Mutating a minibinder against a DUF2267 protein

The target was a DUF2267 domain-containing protein from Actinomycetes.

Target sequence: MTPTGYPAFDSTLKKTNGILKQIERSYSWPKERRNQSYAALRVVLHTLRDRLTVEEAAQLSAQLPLLVRGIYFEGWDPSKVPIKMHRDDFLRRIRDDFPFELPDGIERLVGTTLEALRRHVTVGEWNDVRASLPKDLVAILP

Starting binder sequence: DDVEEEERKIERRLVELVREAARDESDDALLFVQALGDVVGALLRVAEFSGDEDERRRFLRRALDEVEEFRSEYRAYRARRRR

The two are predicted to dock like this:
């Protein structure tokens, strides 16, 4: 517990930007396409959130930086989760909601985004998320 | 009931933070309070729809903790800016 407010605010900005930059670097996207990396983060978070039970989604959220946590919870309807999804359903929902062109398909984007998120989640919590998912879906989680 | 009273307390504290951030003229503070609002709103929605008393209390507690931790950090931030 660090009672200084200023470093905590700086930390969430740095962590959020770090996630976005990691996606951008993987795709060689210039900074002007930040709307694309933001869209990727948003749709992957929302689809993962909706696959998890209320308790699982809440537990995962506690490890996300504040700005990412806000994105994660935007539009969440806990009365409708978990939405049953296998690999193809999960990827299809992300593809349907991602509004930009991807010549090599959605699976690479999903993997890149999940890897960027994994860096902010403990190994134990990430393993708990993996354990809650069907085998074909777990295969795309890093 | 005491669940509804706690929800109103959480909402009042969130509104106070929104007003403080708006007066502070800090774009970052407004962004952070908006993110906090999305988090708290989601947690309160779980408490609202839950039929399980223990689940309602856990999510209300988590929502209050989110607000109180933010408020403490924000007040420290403001105190440093005034010096």
């Amino acid at each position: 517990m660090t009672p200084t407010g200023y470093p905590a605010f700086d930390s969430t900005l740095k962590k959020t930007n770090g996630i976005l930059k990691q996606i951008e670097r993987s795709y060689s996207w210039p900074k002007e396409r930040r709307n694309q990396s933001y869209a990727a983060l948003r749709v992957v978070l929302h689809t993962l959130r909706d696959r998890l039970t209320v308790e699982e989604a809440a537990q995962l959220s506690a490890q996300l930086p504040l700005l990412v946590r806000g994105i994660y919870f935007e539009g969440w309807d806990p009365s409708k989760v978990p939405i049953k999804m296998h690999r193809d359903d999960f990827l299809r929902r992300i593809r349907d909601d991602f509004p930009f062109e991807l010549p090599d398909g959605i699976e690479r984007l999903v993997g890149t985004t999940l890897e960027a998120l994994r860096r902010h989640v403990t190994v134990g919590e990430w393993n708990d998320v993996r354990a809650s998912l069907p085998k074909d879906l777990v295969a795309i989680l890093p | 009931d005491d669940v509804e009273e706690e929800e109103r307390k959480i909402e009042r504290r969130l509104v106070e933070l929104v007003r403080e951030a708006a007066r502070d003229e800090s774009d970052d503070a407004l962004l952070f309070v908006q993110a906090l609002g999305d988090v708290v709103g989601a947690l309160l929605r779980v408490a609202e729809f839950s039929g399980d008393e223990d689940e309602r209390r856990r999510f209300l507690r988590r929502a209050l903790d989110e607000v109180e931790e933010f408020r403490s950090e924000y007040r420290a931030y403001r105190a440093r800016r005034r010096r």

All structures and binding effects described here were computed by a model, and none was measured.

Round 1 made the mutation L36F in the binder's second helix, where leucine only grazed the target's L66. The variant's predicted engagement with the target faded, so the starting design remained the incumbent. The phenylalanine found no lasting partner, and the binder's neighbouring A35 lost its contact with target L66. The larger ring may have disturbed the local fit while adding nothing of its own.

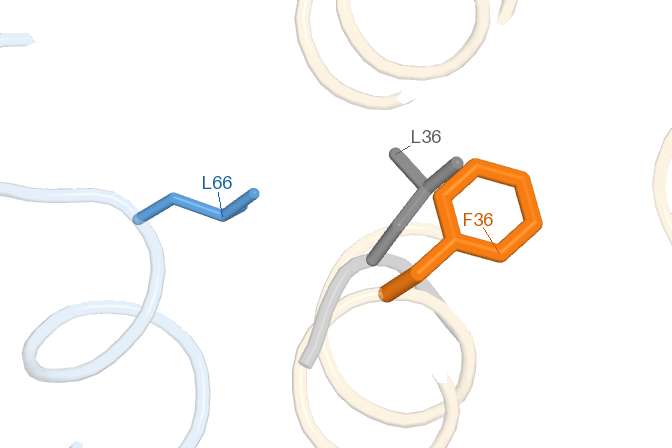
L36F beside target L66, with the old side chain in gray, the new one in orange and the target in blue. In every panel, a dashed line is a polar contact in that particular model; the description keeps to bonds found in a majority of the models.

Round 2 combined F49Y in helix 2 with F59P and F70L in helix 3. F49 had brushed target S79, F59 had rested against target V54, E55 and A58, and F70 against target F9 and L66. With these in place, the binder was predicted to fall far short of the incumbent, and it could not be placed reliably on the target. Proline, which interrupts a helix's backbone hydrogen bonding, was a natural suspect, but its effect was not isolated.

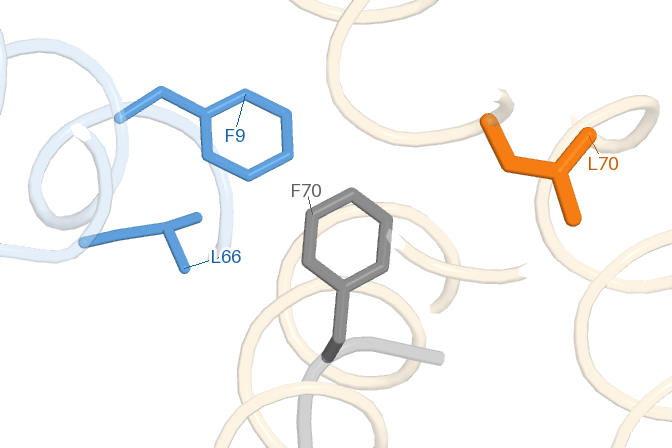
F70L near target F9 and L66, with the variant laid onto the incumbent's pose.

Round 3 tried V39A, F49D and Y77V. In helix 2, V39 had sat against target R69 and F73, and F49 near target S79, while Y77 in helix 3 had touched target F9. The modelled binder held the target far more loosely, and the set was dropped. No dependable pose emerged, though shrinking side chains and swapping a ring for a charge plausibly removed useful nonpolar surface.

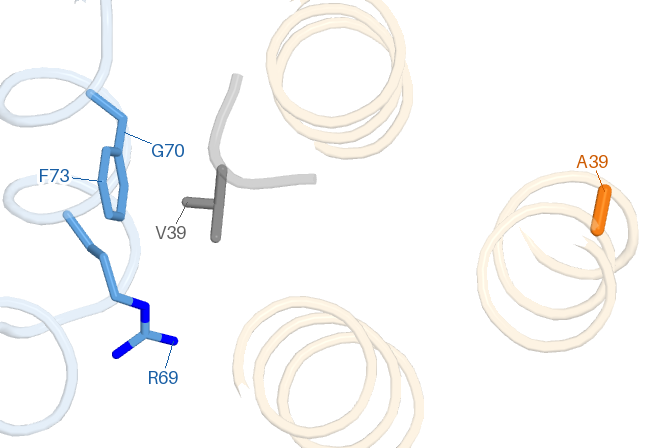
V39A with target R69, G70 and F73, overlaid on the incumbent's pose.

Round 4 made A35Q, changing a helix 2 alanine that nestled against target L66 and L67. Predicted engagement fell sharply, and the alanine stayed. The variant's position on the target was uncertain, but a long polar side chain probably suited neither the space nor the greasy character of a spot beside leucines.

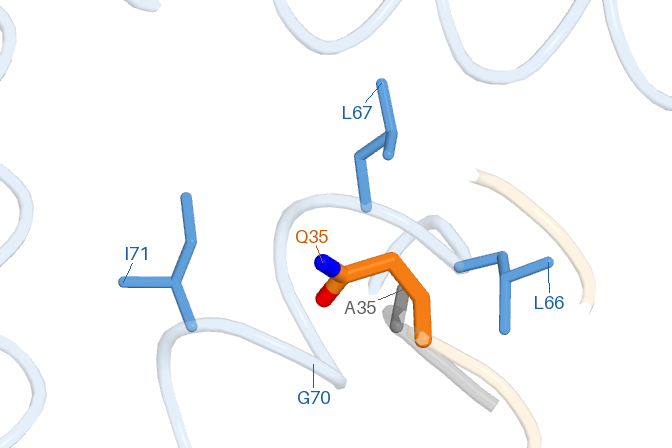
A35Q among target L66, L67, G70 and I71.

Round 5 made F32I in helix 2, where the ring lay on a largely hydrophobic patch of target F9, T12, L13 and L67. With F32I in place, the binder was predicted to outbind the incumbent, and it took over. Isoleucine kept those partners and added target L66, while the binder's D28 and A29 came against target L13 and F9, respectively. A more compact hydrophobic side chain may have let this end of the helix settle closer.

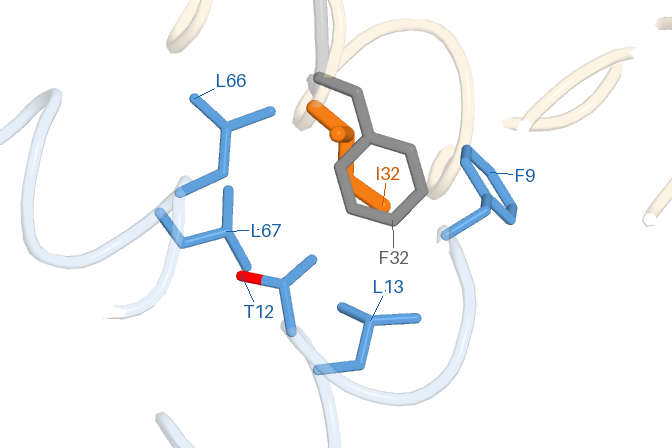
F32I with target F9, T12, L13, L66 and L67.

Round 6 paired V39P with F49R. The valine had leaned on target R69 and F73, whereas F49 by now had no consistent partner. Computed binding was much looser, and neither mutation was kept. There was no trustworthy pose to inspect, though a proline in the middle of helix 2 could well have distorted the binding face.

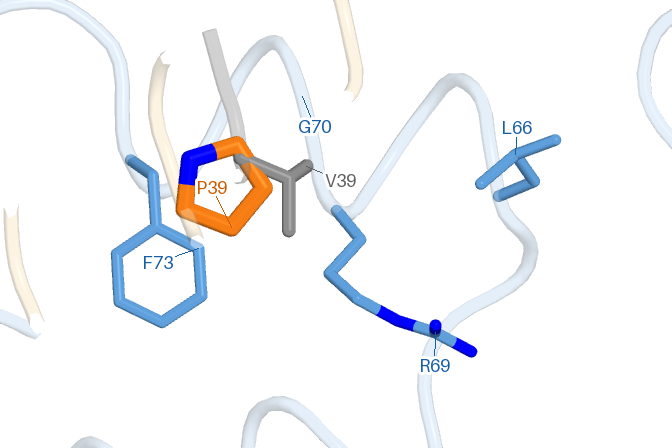
V39P near target L66, R69, G70 and F73.

Round 7 brought together A29S, I32V and R58D. A29 had touched target F9, I32 had covered the patch around it, and R58 in helix 3 had formed a salt bridge with target E55. Engagement was predicted to weaken greatly, so the incumbent stood. S29 only skimmed target F9, V32 no longer reached target L66, and D58 made no stable contact. The binder's R62 also lost its hold on target A58, S61 and A62. Thinner packing and an acid placed near a target glutamate may both have contributed.

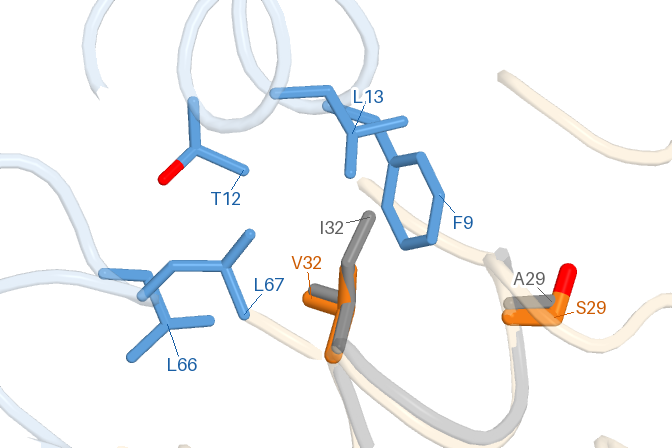
I32V and A29S with target F9, T12, L13, L66 and L67.

Round 8 made A42L at a helix 2 alanine tucked against target F73 and W76. With leucine there, the binder was expected to underperform the incumbent by a wide margin, and it was discarded. Its docking could not be resolved. Leucine usually suits aromatic neighbours, so the likelier trouble was a lack of room.

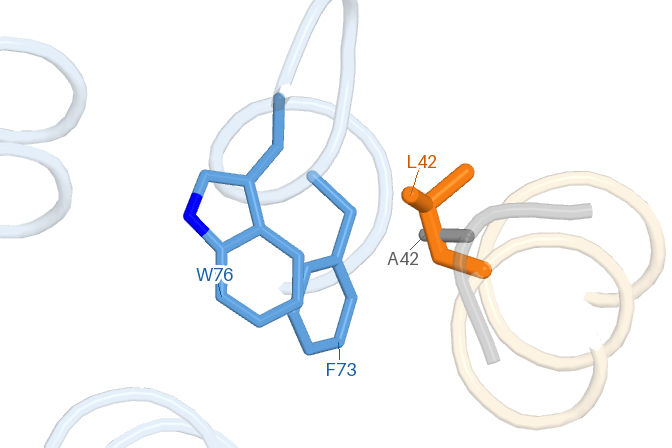
A42L beside target F73 and W76.

Round 9 combined L36A and R45Y, both in helix 2. L36 had made glancing contact with target L66, and R45 had lain against target P78. The binder was modelled as binding far more loosely, and the pair was rejected. Without a reliable pose, the contacts offered no explanation, and either mutation could have been responsible.

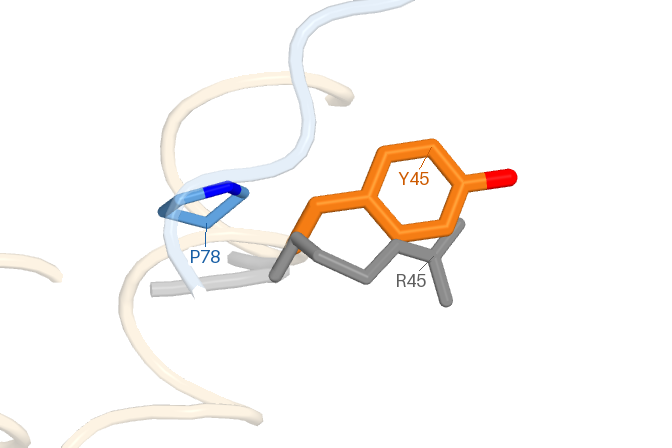
R45Y near target P78, with the variant superimposed on the incumbent's pose.

Round 10 tried E6I in helix 1 and F49I in helix 2, where neither old residue had a steady partner on the target. Predicted engagement strengthened, and both mutations entered the incumbent. I49 now rested on target P78 and S79, I6 stayed off the interface, and the binder's E66 lost its packing against target R69. A branched aliphatic side chain may have fitted the target's proline-bearing loop better than a flat ring, although an indirect effect of E6I could not be excluded.

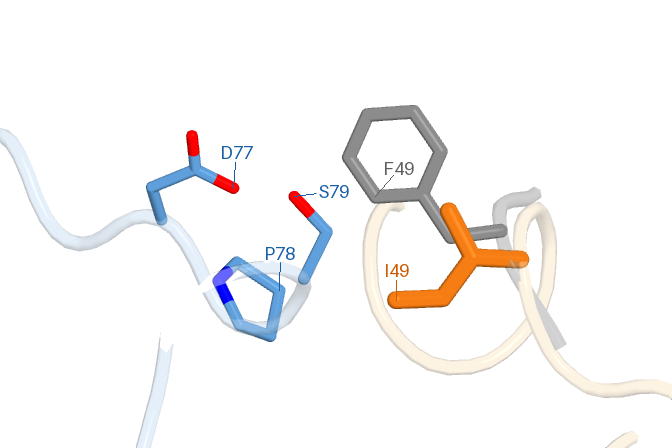
F49I with target D77, P78 and S79.

Round 11 changed helix 3 with R58L, R62N and E73R. R58 had paired with target E55, and E73 had touched target A8. R62 had hydrogen bonded to target S61 and the backbone of target A58, and had also met target A62. The variant was predicted to trail the incumbent badly and was set aside. Neither L58 nor N62 held on to the target, R73 hardly reached target A8, and the binder's F59 slipped off target A58. New hydrogen bonds from the binder's R45 to the backbone of target F73 and W76 apparently could not compensate. As in round 7, losing the arginine contacts was a plausible cost.

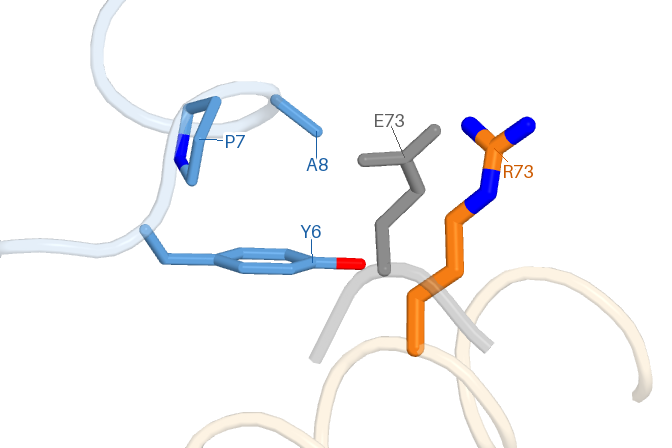
E73R near target Y6, P7 and A8.

Round 12 introduced L30Q, L43F and F59W. The two helix 2 leucines had no regular contact with the target, while F59 touched target A58. Once these were adopted, the binder was computed to bind more tightly, and it became the incumbent. F43 reached target F73, W59 spanned target V54 and A58, and Q30 remained unengaged. The binder's R62 traded its backbone hydrogen bond for a salt bridge with target E55, and the binder's own E55 no longer sat close to that like charge, although I32 lost target L66. Larger aromatics filling spare room and better charge pairing were both credible reasons, with no single mutation earning the credit.

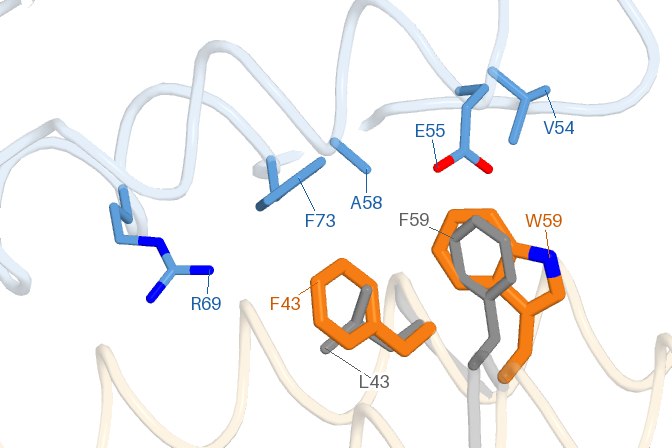
F59W and L43F with target V54, E55, A58, R69 and F73.

Round 13 paired A42W with R80D. A42 had fitted against target F73 and W76, and R80, near the end of helix 3, had lightly touched target G5 and Y6. Predicted engagement dropped steeply, leaving the incumbent in place. Yet W42 contacted target F73, G75, W76 and P78 and hydrogen bonded to the F73 backbone, while D80 hydrogen bonded to target Y6. The binder's D38, however, came away from target G70. Taken with A42L, this suggested that bulk at position 42 kept the helix from seating properly, whatever contacts the side chain made itself.

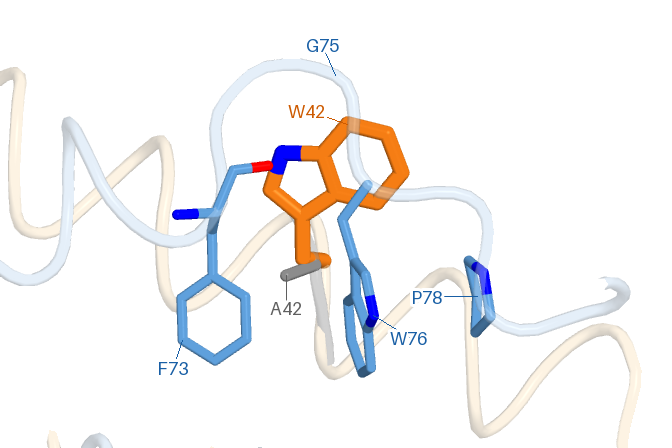
A42W among target F73, G75, W76 and P78.

Round 14 made A76Q in helix 3, where alanine just reached target Y6. With A76Q in place, the binder was predicted to roughly match the incumbent, and the mutation was not carried forward. Glutamine found no stable partner, though the binder's I32 regained target L66. This peripheral position probably contributed little either way.

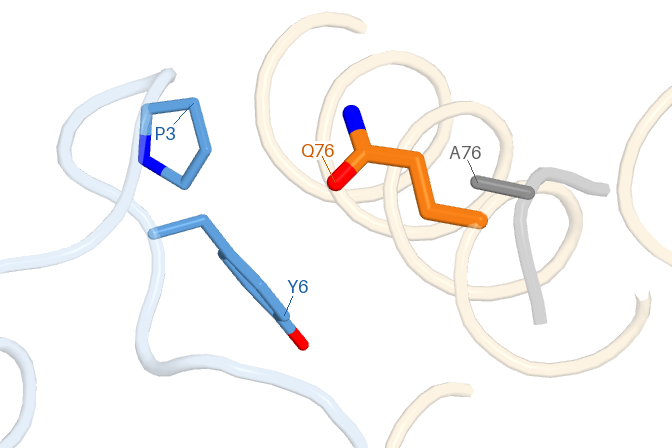
A76Q near target P3 and Y6.

Round 15 combined D38N and E73H. D38 in helix 2 had lain against target G70, and E73 now only grazed target A8 and F9. The modelled binder bound about as before, so the incumbent was retained. N38 kept the contact with target G70 and added a hydrogen bond to its backbone, while H73 had no persistent contact. The new bond may simply have replaced one to water, for little net gain.

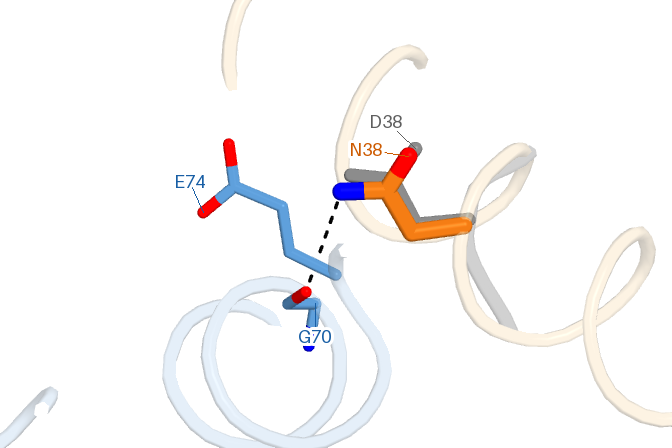
D38N with target G70 and E74.

Round 16 repeated D38N and E73H and added Y77W, replacing a tyrosine that rested on target T4 and F9. Predicted engagement remained about steady, and the incumbent was unchanged. N38 again hydrogen bonded to target G70, H73 now met target Y6, and W77 lost the tyrosine's contacts. Small gains and losses may have cancelled, or these contacts may have mattered little.

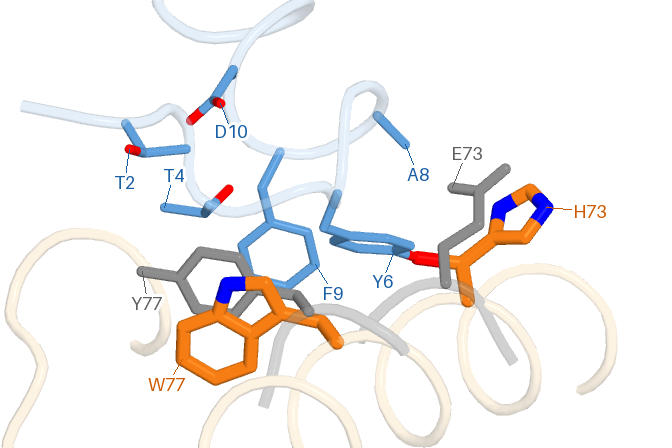
Y77W and E73H with target T2, T4, Y6, A8, F9 and D10.

The best design overall was the one from round 12, carrying E6I, L30Q, F32I, L43F, F49I and F59W. It was predicted to bind far better than the starting design, with a confidently modelled interface.

Final binder sequence: DDVEEIERKIERRLVELVREAARDESDDAQLIVQALGDVVGAFLRVAEISGDEDERRRWLRRALDEVEEFRSEYRAYRARRRR

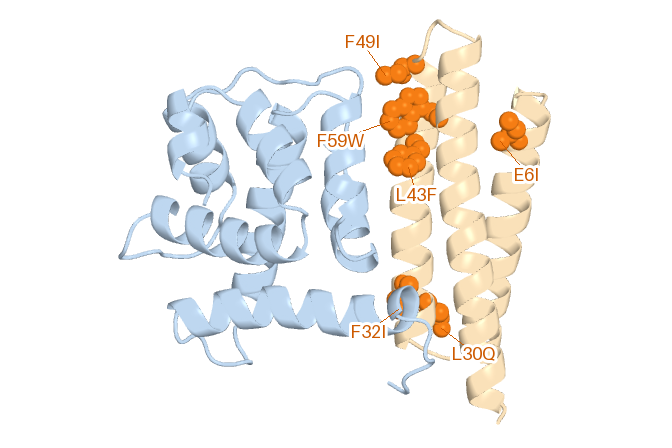
The final complex, with the target in pale blue, the binder in pale orange and the side chains that differ from the start as orange spheres.

The predictions favored a binder whose second helix laid a closely fitted, mostly hydrophobic face along the target. That meant isoleucine at binder position 32 for the target's F9, L13 and L67 patch, and small alanines at 35 and 42 against target L66, L67, F73 and W76. The best design also had V39 and F43 on target F73, with V46 and I49 against the target loop around P78. From helix 3, it set a large aromatic at 59 on target V54 and A58, and gathered F70, Y74 and Y77 around target F9. Complementary charges flanked this packing, with binder R58 and R62 meeting target E55 and binder E66 meeting target R69.

The predictions argued most directly against enlarging binder positions 35 and 42, and more mildly against phenylalanine at 36. Prolines within the helices and removal of the arginines facing target E55 also looked costly, though these were tested only alongside other mutations. Extra hydrogen bonds did not reliably improve predicted binding, which seemed to depend more on matching each side chain's size to the room available.